# Refining a minibinder against an insect syntrophin domain

The surface this binder covers belongs to a syntrophin C-terminal PH domain-containing protein from Endopterygota. It joins a largely nonpolar helical face to a neighboring patch of strands and loops rich in basic side chains. The binder is a 69-residue miniprotein with three helices. All structures and changes in binding described here are computed, not measured.

Target sequence: MIMHHRKKETTSPQKLFFYCSKIRKTFAVSHHGKSGGLTLDWQTGFSLAEGADSAIVWQYKFSQLRGSSDDGKSKLKLHFQDHETRAIETKELECQVLQSLLFCMHAFLTAKVASVDPAFLSSIQQT

Starting binder: ERIFIIIGADGPRFYYFLARLYRKRVKATGASKDEVIREIAREIYYAFDSDDPEDLERLVKILQEIRDQ

Co-folded model of the target and the binder:
């Protein structure tokens, strides 16, 4: 087996960056009664596409998220700060797989925090 | 409660996280307190892919408050 030569090359910062830049997950949602897809992307954050042409209706980075709330069933509210107006924009969505969406969102946010402080993962593991 | 809104939050969870991180880094490095503040602020700013200078200013101000306690 040709193992040891390749292990030195697998931790390249450029390869890690490229790999992480492809992490995304899309969830079927309803927005004001219209069917759409909410994509969570590691680098570009949140984007909502609606309609047959999947036109982007809005997009916000993780750094623009100011808060979130949900009803534990299907309804989700996301609060973003708009860069141009500086106002809080609230997006109301319905998602039949709400718990999967929330898990993905929490996982991305937790991973971004852990990239700054690796010990953070240990601190959220409650006994 | 989850950590969904770290960089943009005013809540005590974000403050507590920054305070713990700041204190740990000051103890672990020979860098000055002000250097530690700038390093943490930049790391968070880039980790969340911010392009808004106000995010960086807010991070620095919070960390300076922590330093001055």
């Amino acid at each position: 087996m040709i193992m040891h030569h390749r292990k030195k090359e697998t931790t390249s910062p450029q390869k890690l960056f490229f790999y992480c830049s492809k992490i995304r997950k899309t969830f079927a949602v309803s927005h004001h009664g219209k069917s759409g897809g909410l994509t969570l992307d590691w680098q570009t954050g949140f984007s909502l596409a609606e309609g047959a042409d999947s036109a982007i209706v809005w997009q916000y980075k993780f750094s623009q998220l100011r808060g979130s709330s949900d009803d534990g069933k299907s309804k989700l509210k996301l609060h973003f700060q708009d860069h141009e107006t500086r106002a809080i924009e609230t997006k109301e969505l319905e998602c039949q797989v709400l718990q999967s969406l929330l898990f993905c969102m929490h996982a991305f946010l937790t991973a971004k925090v852990a990239s700054v402080d690796p010990a953070f993962l240990s601190s959220i593991q409650q006994t | 409660e989850r950590i969904f809104i770290i960089i943009g939050a005013d809540g005590p969870r974000f403050y507590y996280f920054l305070a713990r991180l700041y204190r740990k880094r000051v103890k672990a490095t020979g860098a000055s307190k002000d250097e530690v503040i700038r390093e943490i602020a930049r790391e968070i700013y880039y980790a969340f892919d911010s392009d808004d200078p106000e995010d960086l200013e807010r991070l620095v101000k919070i960390l300076q408050e922590i330093r001055d306690q």

Each variant is built from, and compared with, the best design so far, called the parent sequence. Replacements always refer to the binder.

## The helical face and the basic patch

The first variant is F4->Y/E43->Q/R58->K. In the binder's opening loop, F4 rests on target H106 and L109. E43, in helix 2, lies against target V116, and R58, in helix 3, sits near the like charges of target R66 and R86. The predicted outcome for engagement of the target is a large loss. No reliable pose emerges, so these modest chemical changes cannot be judged separately.

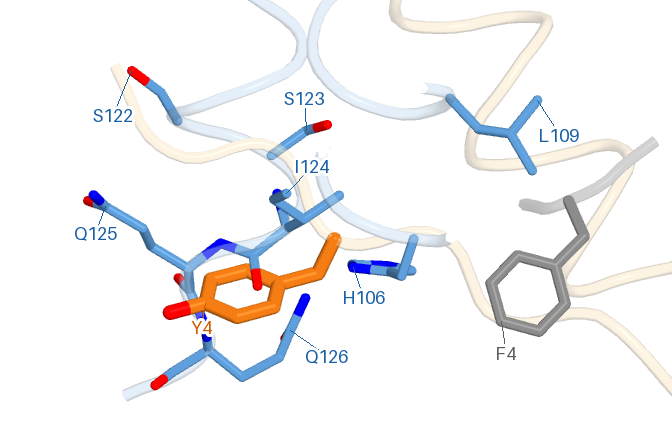
F4->Y is overlaid on the parent's pose near target H106 and L109, with the old side chain gray, the new one orange and target residues blue. The close-ups each come from a single predicted structure, whose polar contacts are dashed; the description keeps to bonds found in a majority of the models.

Next comes E43->R/F48->Y/S50->A. Besides reversing the charge beside target V116, it alters F48 of helix 2, which nestles among target F62, S63, K112 and V113, and loop residue S50, which grazes S63. With these replacements, the modelled complex seems much more loosely bound. Its pose is uncertain. Burying a tyrosine hydroxyl may be costly, but that change is not isolated.

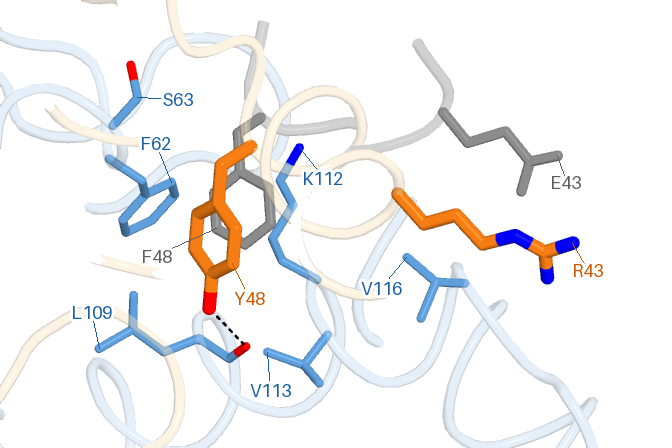
F48->Y and E43->R are shown with target F62, S63, K112, V113 and V116.

R58->E puts an acid in place of the arginine near target R66 and R86. When it is applied, contact with the target should weaken. E58 finds no lasting partner, although binder E1 now touches target S69. Removing a repulsion looks attractive on paper, and the contacts do not explain the loss.

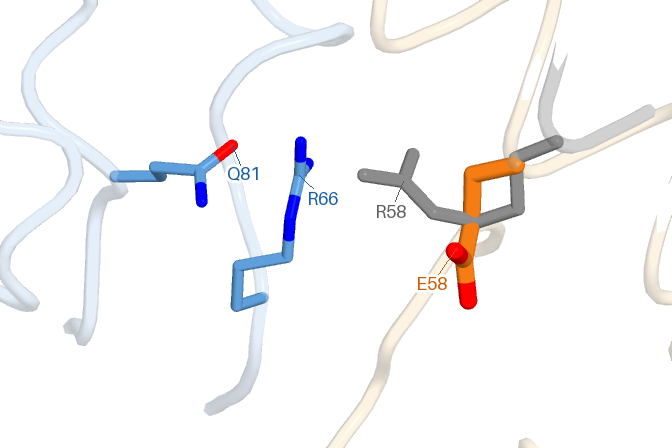
R58->E is shown with target R66 and Q81.

## Helix 1 and its neighbors

K24->Y/R25->F/A47->Q replaces K24, which forms a salt bridge with target D117, and R25, which hydrogen-bonds to the backbone of target V116. Both are in helix 1, while A47, in helix 2, bonds through its backbone to target K112. Think of this set as a large predicted downgrade to binding. The binder cannot be placed with confidence. Losing the positive charges near D117 and crowding position 47 are both plausible causes.

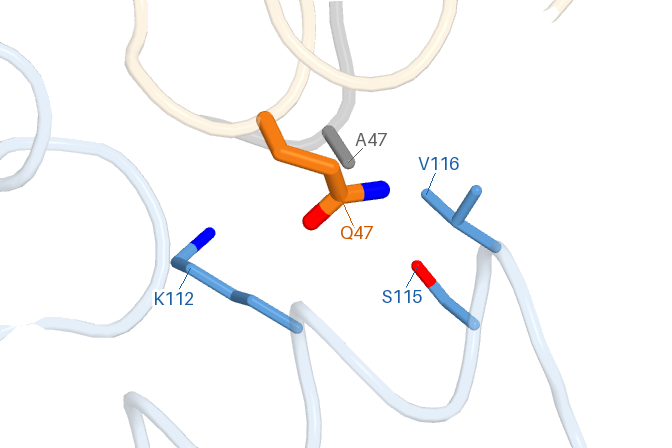
A47->Q is overlaid on the parent's pose beside target K112, S115 and V116.

The binder is next altered by F17->Q, removing a helix 1 ring that lies against target V113, D117 and F120. Its predicted grip is thereby greatly loosened. No dependable pose remains, suggesting that a polar amide suits this mostly greasy spot poorly.

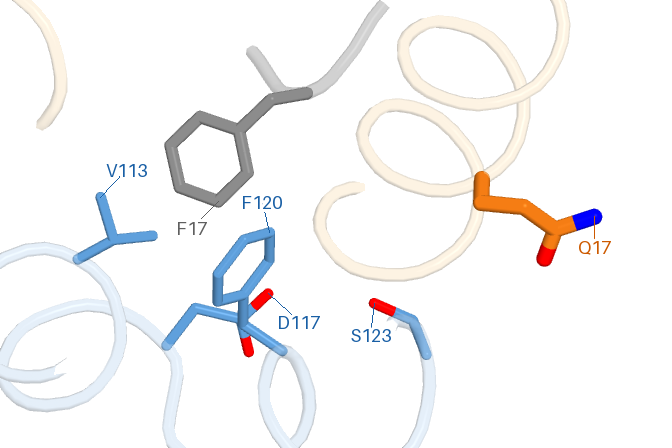
F17->Q is overlaid on the parent's pose near target V113, D117 and F120.

Y16->R/F17->L/K24->R changes the same ring, the lysine paired with target D117, and Y16, which has no stable target contact. The predicted outcome for engagement is an improvement, and this becomes the parent sequence. The pose shifts: L17 meets target T110 and V113, R24 lies on F120, and R16 stays free of the target. Binder R13, F14 and R20 gain contact with target H106, V113 and F120, respectively, while R25 loses its bond to V116 and D49 its salt bridge with K112. Helix 1 seems to settle more fully onto the target, though no single replacement can take the credit.

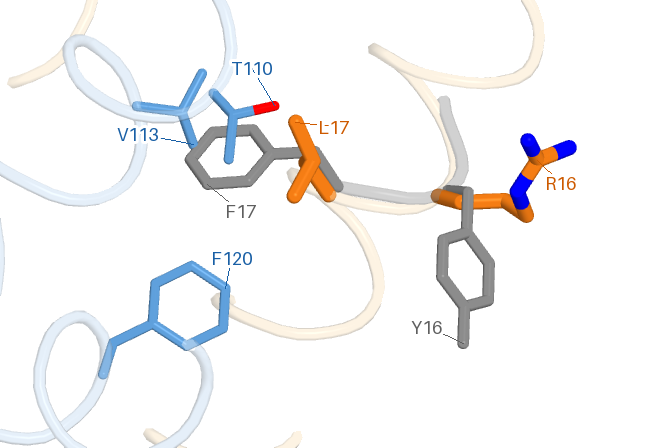
F17->L and Y16->R are shown near target T110, V113 and F120, with the old binder overlaid on the new pose.

G8->K/R20->P/R58->N changes G8, a loop residue with no regular partner, R20 on target F120, and R58 near the target arginines. With this set, the modelled complex seems far more loosely bound. P20 still touches F120, but K8 and N58 engage nothing steadily, and binder R25 loses the salt bridge it makes with target D117 in the parent. Proline may distort helix 1, although the other replacements could contribute.

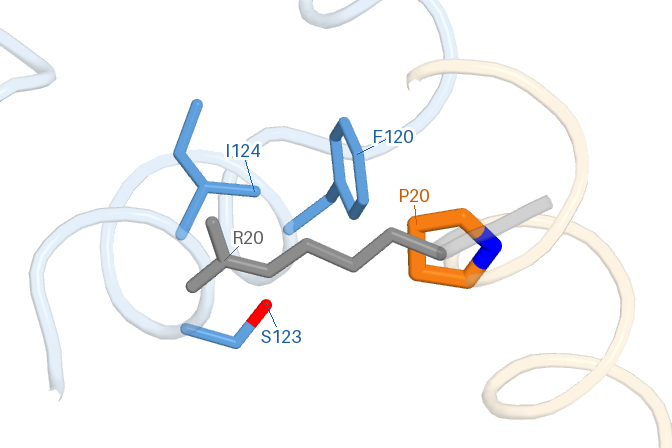
R20->P is shown with target F120, S123 and I124.

## Around target H106 and the loop after helix 2

A9->L enlarges a loop residue that has no consistent target contact. When it is applied, binding should weaken. L9 only brushes target H106 and L109, while binder R13 comes off H106. The added bulk may displace a useful neighbor while offering little itself.

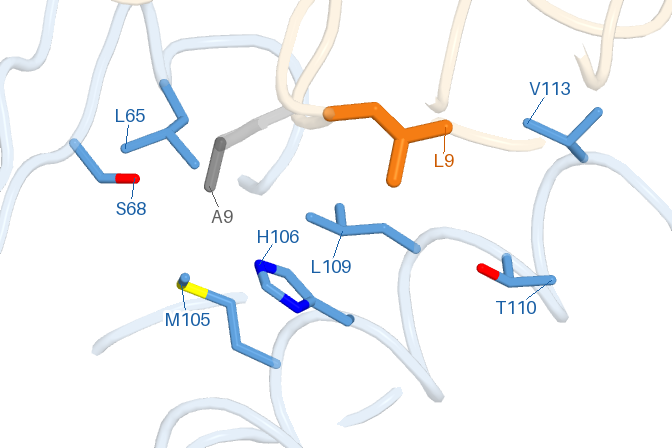
A9->L is shown with target H106, L109 and surrounding residues.

D51->E lengthens a loop acid that pairs with target K61 and hydrogen-bonds to H83. Think of it as a neutral replacement for predicted binding, leaving the parent in place. E51 keeps the salt bridge but not the hydrogen bond. Binder F14 and L17 gain target L109 as F48 leaves S63, so the changes may cancel.

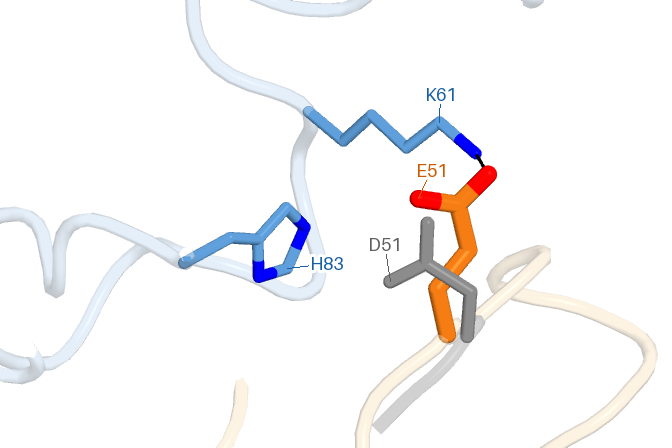
D51->E is shown with target K61 and H83.

The binder is then altered by R13->F, where the helix 1 arginine leans on target H106. Its predicted grip is thereby tightened, and the replacement is carried forward. F13 covers both H106 and L109, and binder L17 adds L109 and F120. R24 moves from target F120 to S123, and A47 loses its backbone bond to K112. An uncharged ring probably covers this histidine and leucine better than a flexible, charged chain.

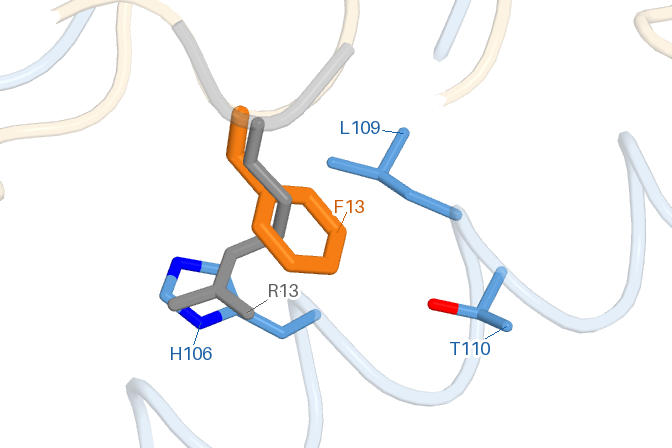
R13->F is shown with target H106, L109 and T110.

## The rim and the opening loop

E43->Q, now alone, removes the charge lying against target V116. The predicted outcome for engagement is essentially no change, so the parent stays. Q43 touches the same valine, suggesting that this contact does not need the negative charge.

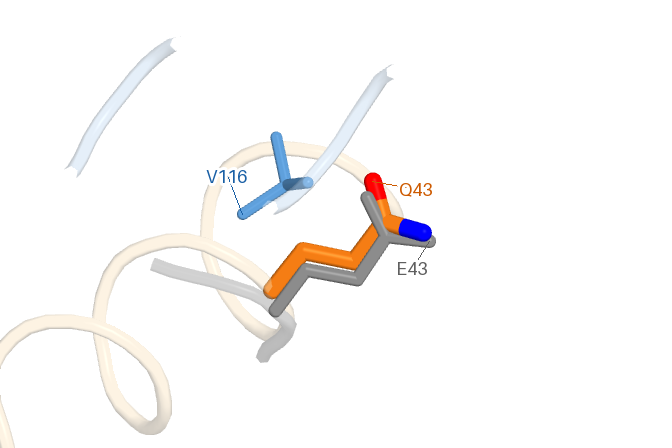
E43->Q is shown with target V116.

I5->N/I7->A/S50->A changes I5, which rests on target G67, I7, which has no steady partner in this parent, and S50, which skims target S63. With these replacements, the modelled complex seems about as tightly bound, and they are not kept. N5 and A7 both hydrogen-bond through their backbones to target S68, while A50 still skims S63. The new bonds may merely offset the lost packing.

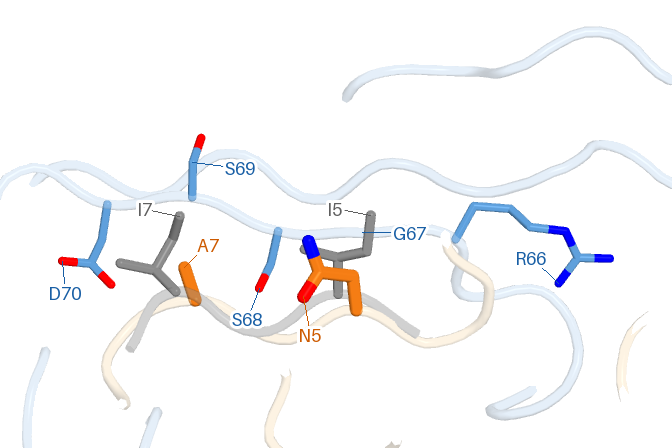
I7->A and I5->N are shown with target G67, S68 and their neighbors.

I7->L/F13->Y/R20->I alters the unengaged I7, the ring on target H106 and L109, and the arginine on F120 and I124. When these are applied, binding should weaken. Yet L7 reaches target S63, Y13 keeps its packing and adds a hydrogen bond to T110, and I20 adds S123. Binder A47 regains its bond to K112, while R24 leaves S123. These contacts do not account for the result, a reminder that a busier interface need not be a better one.

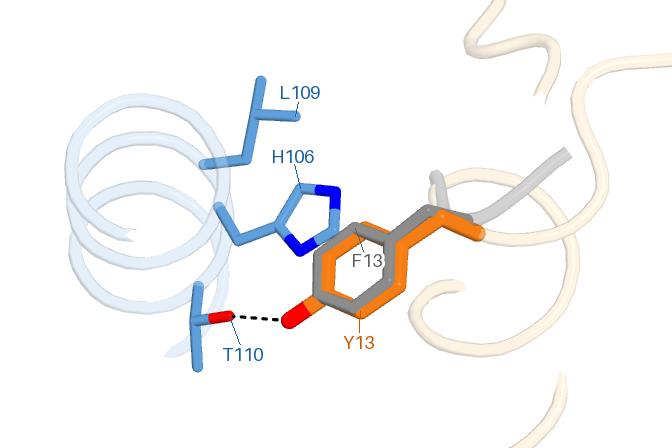
F13->Y is shown with target H106, L109 and T110.

F4->P/I5->N/E43->Q changes F4, now only grazing target R66, along with I5 on G67 and E43 on V116. Think of the set as neutral for predicted binding, so the parent is retained. P4 brushes R66 and G67, N5 has no lasting contact, and Q43 stays on V116. Binder R20 gains a hydrogen bond to the backbone of target S123. In this pose, the side chains at 4 and 5 appear to contribute little.

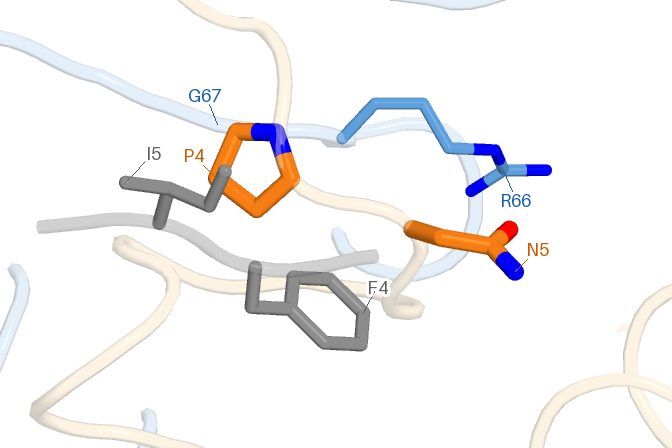
F4->P and I5->N are shown near target R66 and G67, with the old binder overlaid on the new pose.

The binder is altered by D52->E, extending a loop acid paired with target R86. Its predicted grip is kept much as it was, and the parent stands. E52 rests on target H83 instead, and binder D51 loses its bond to that histidine. Binder R58 loses a hydrogen bond to target Q81 but also moves away from R86, so relieved repulsion may balance the lost bonds.

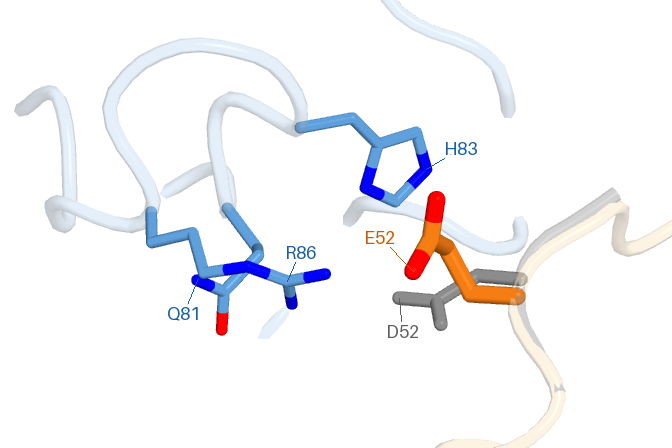
D52->E is shown with target Q81, H83 and R86.

R2->N replaces an opening-loop residue with no persistent target contact. The predicted outcome for engagement is no real change, and the replacement is dropped. N2 lightly touches target S68, S69 and D70, probably too little to matter.

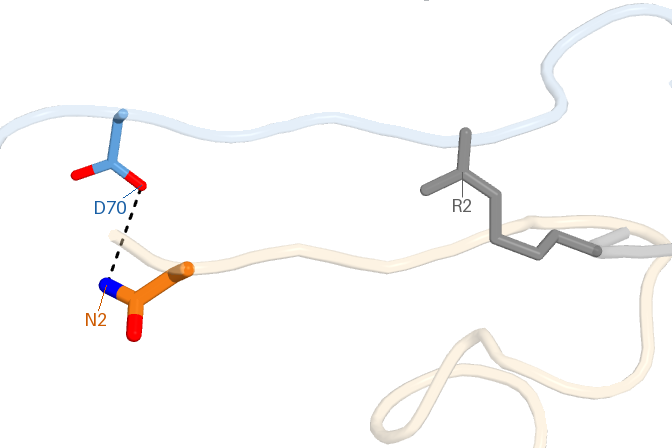
R2->N is shown near target D70, with the old binder overlaid on the new pose.

## Along the target helix

A47->W puts a large ring in helix 2, where alanine just reaches target K112, S115 and V116. With it, the modelled complex seems much more loosely bound. W47 presses on S115 and V116, and binder R25 trades its salt bridge with D117 for a bond to the V116 backbone. The gap is probably too narrow for such bulk, consistent with the earlier variant containing Q47.

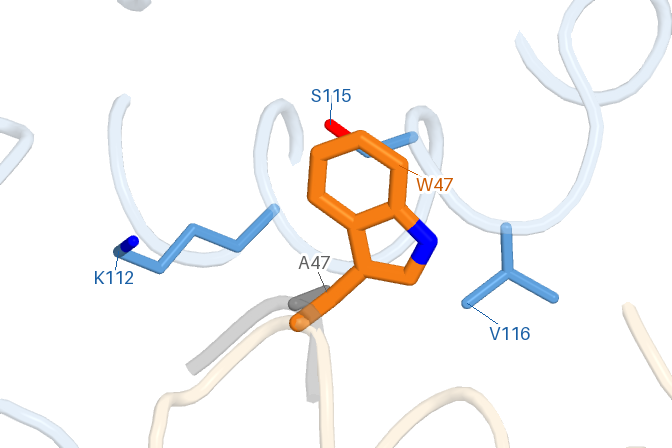
A47->W is shown with target K112, S115 and V116.

F13->W/D51->L/D52->E changes the ring on target H106 and L109, the acid bonded to H83, and the acid paired with R86. When these are applied, binding should weaken sharply. W13 sits on L109 and T110 without H106, L51 touches S63, and E52 hydrogen-bonds to H83. Binder L17 loses L109, D49 loses its backbone bond to K61, and R24 shifts from S123 to F120. Since D52->E alone is neutral, suspicion falls on the larger ring, the lost charge at 51, or the combination.

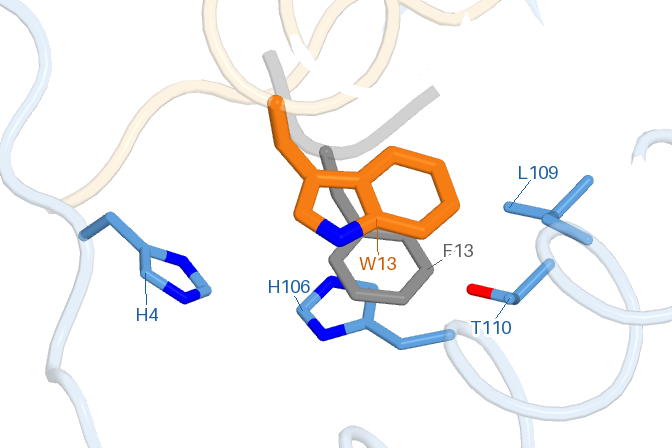
F13->W is shown with target H106, L109 and T110.

## What this target wants

The best design carries R13->F/Y16->R/F17->L/K24->R. It is predicted to bind far better than the starting binder, with a confidently modelled interface.

Final binder: ERIFIIIGADGPFFYRLLARLYRRRVKATGASKDEVIREIAREIYYAFDSDDPEDLERLVKILQEIRDQ

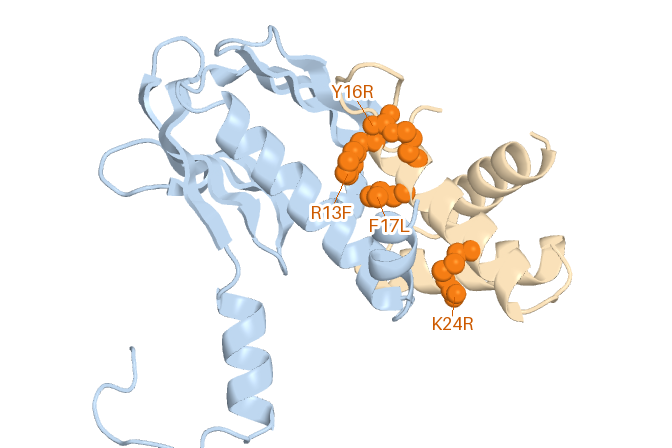
The whole final complex is shown with the target pale blue, the binder pale orange and side chains that differ from the start as orange spheres.

The predictions favor nonpolar cover for the target's helical face. Binder F13, on H106 and L109, is the one gain traced to a single replacement. L17 spans target L109, T110, V113 and F120, supported by binder F14, L21 and I44, while F48 bridges from this face to target F62 and S63.

Around that core, the favored design matches charges. Binder R24 and R25 pair with target D117, D49 with K61, D52 and E54 with R86, and D55 with R66. Arginine is preferred to glutamate at 58, despite its positive neighbors. Positions 2, 4 and 5 look tolerant in the final pose, and glutamine serves as well as glutamate at 43.

The predictions argue against glutamine at 17 and bulky side chains at 9 or 47. Proline at 20, aromatics at 24 and 25, tyrosine at 48, leucine at 51, and tyrosine or tryptophan at 13 also warrant caution, though each appears only alongside other replacements.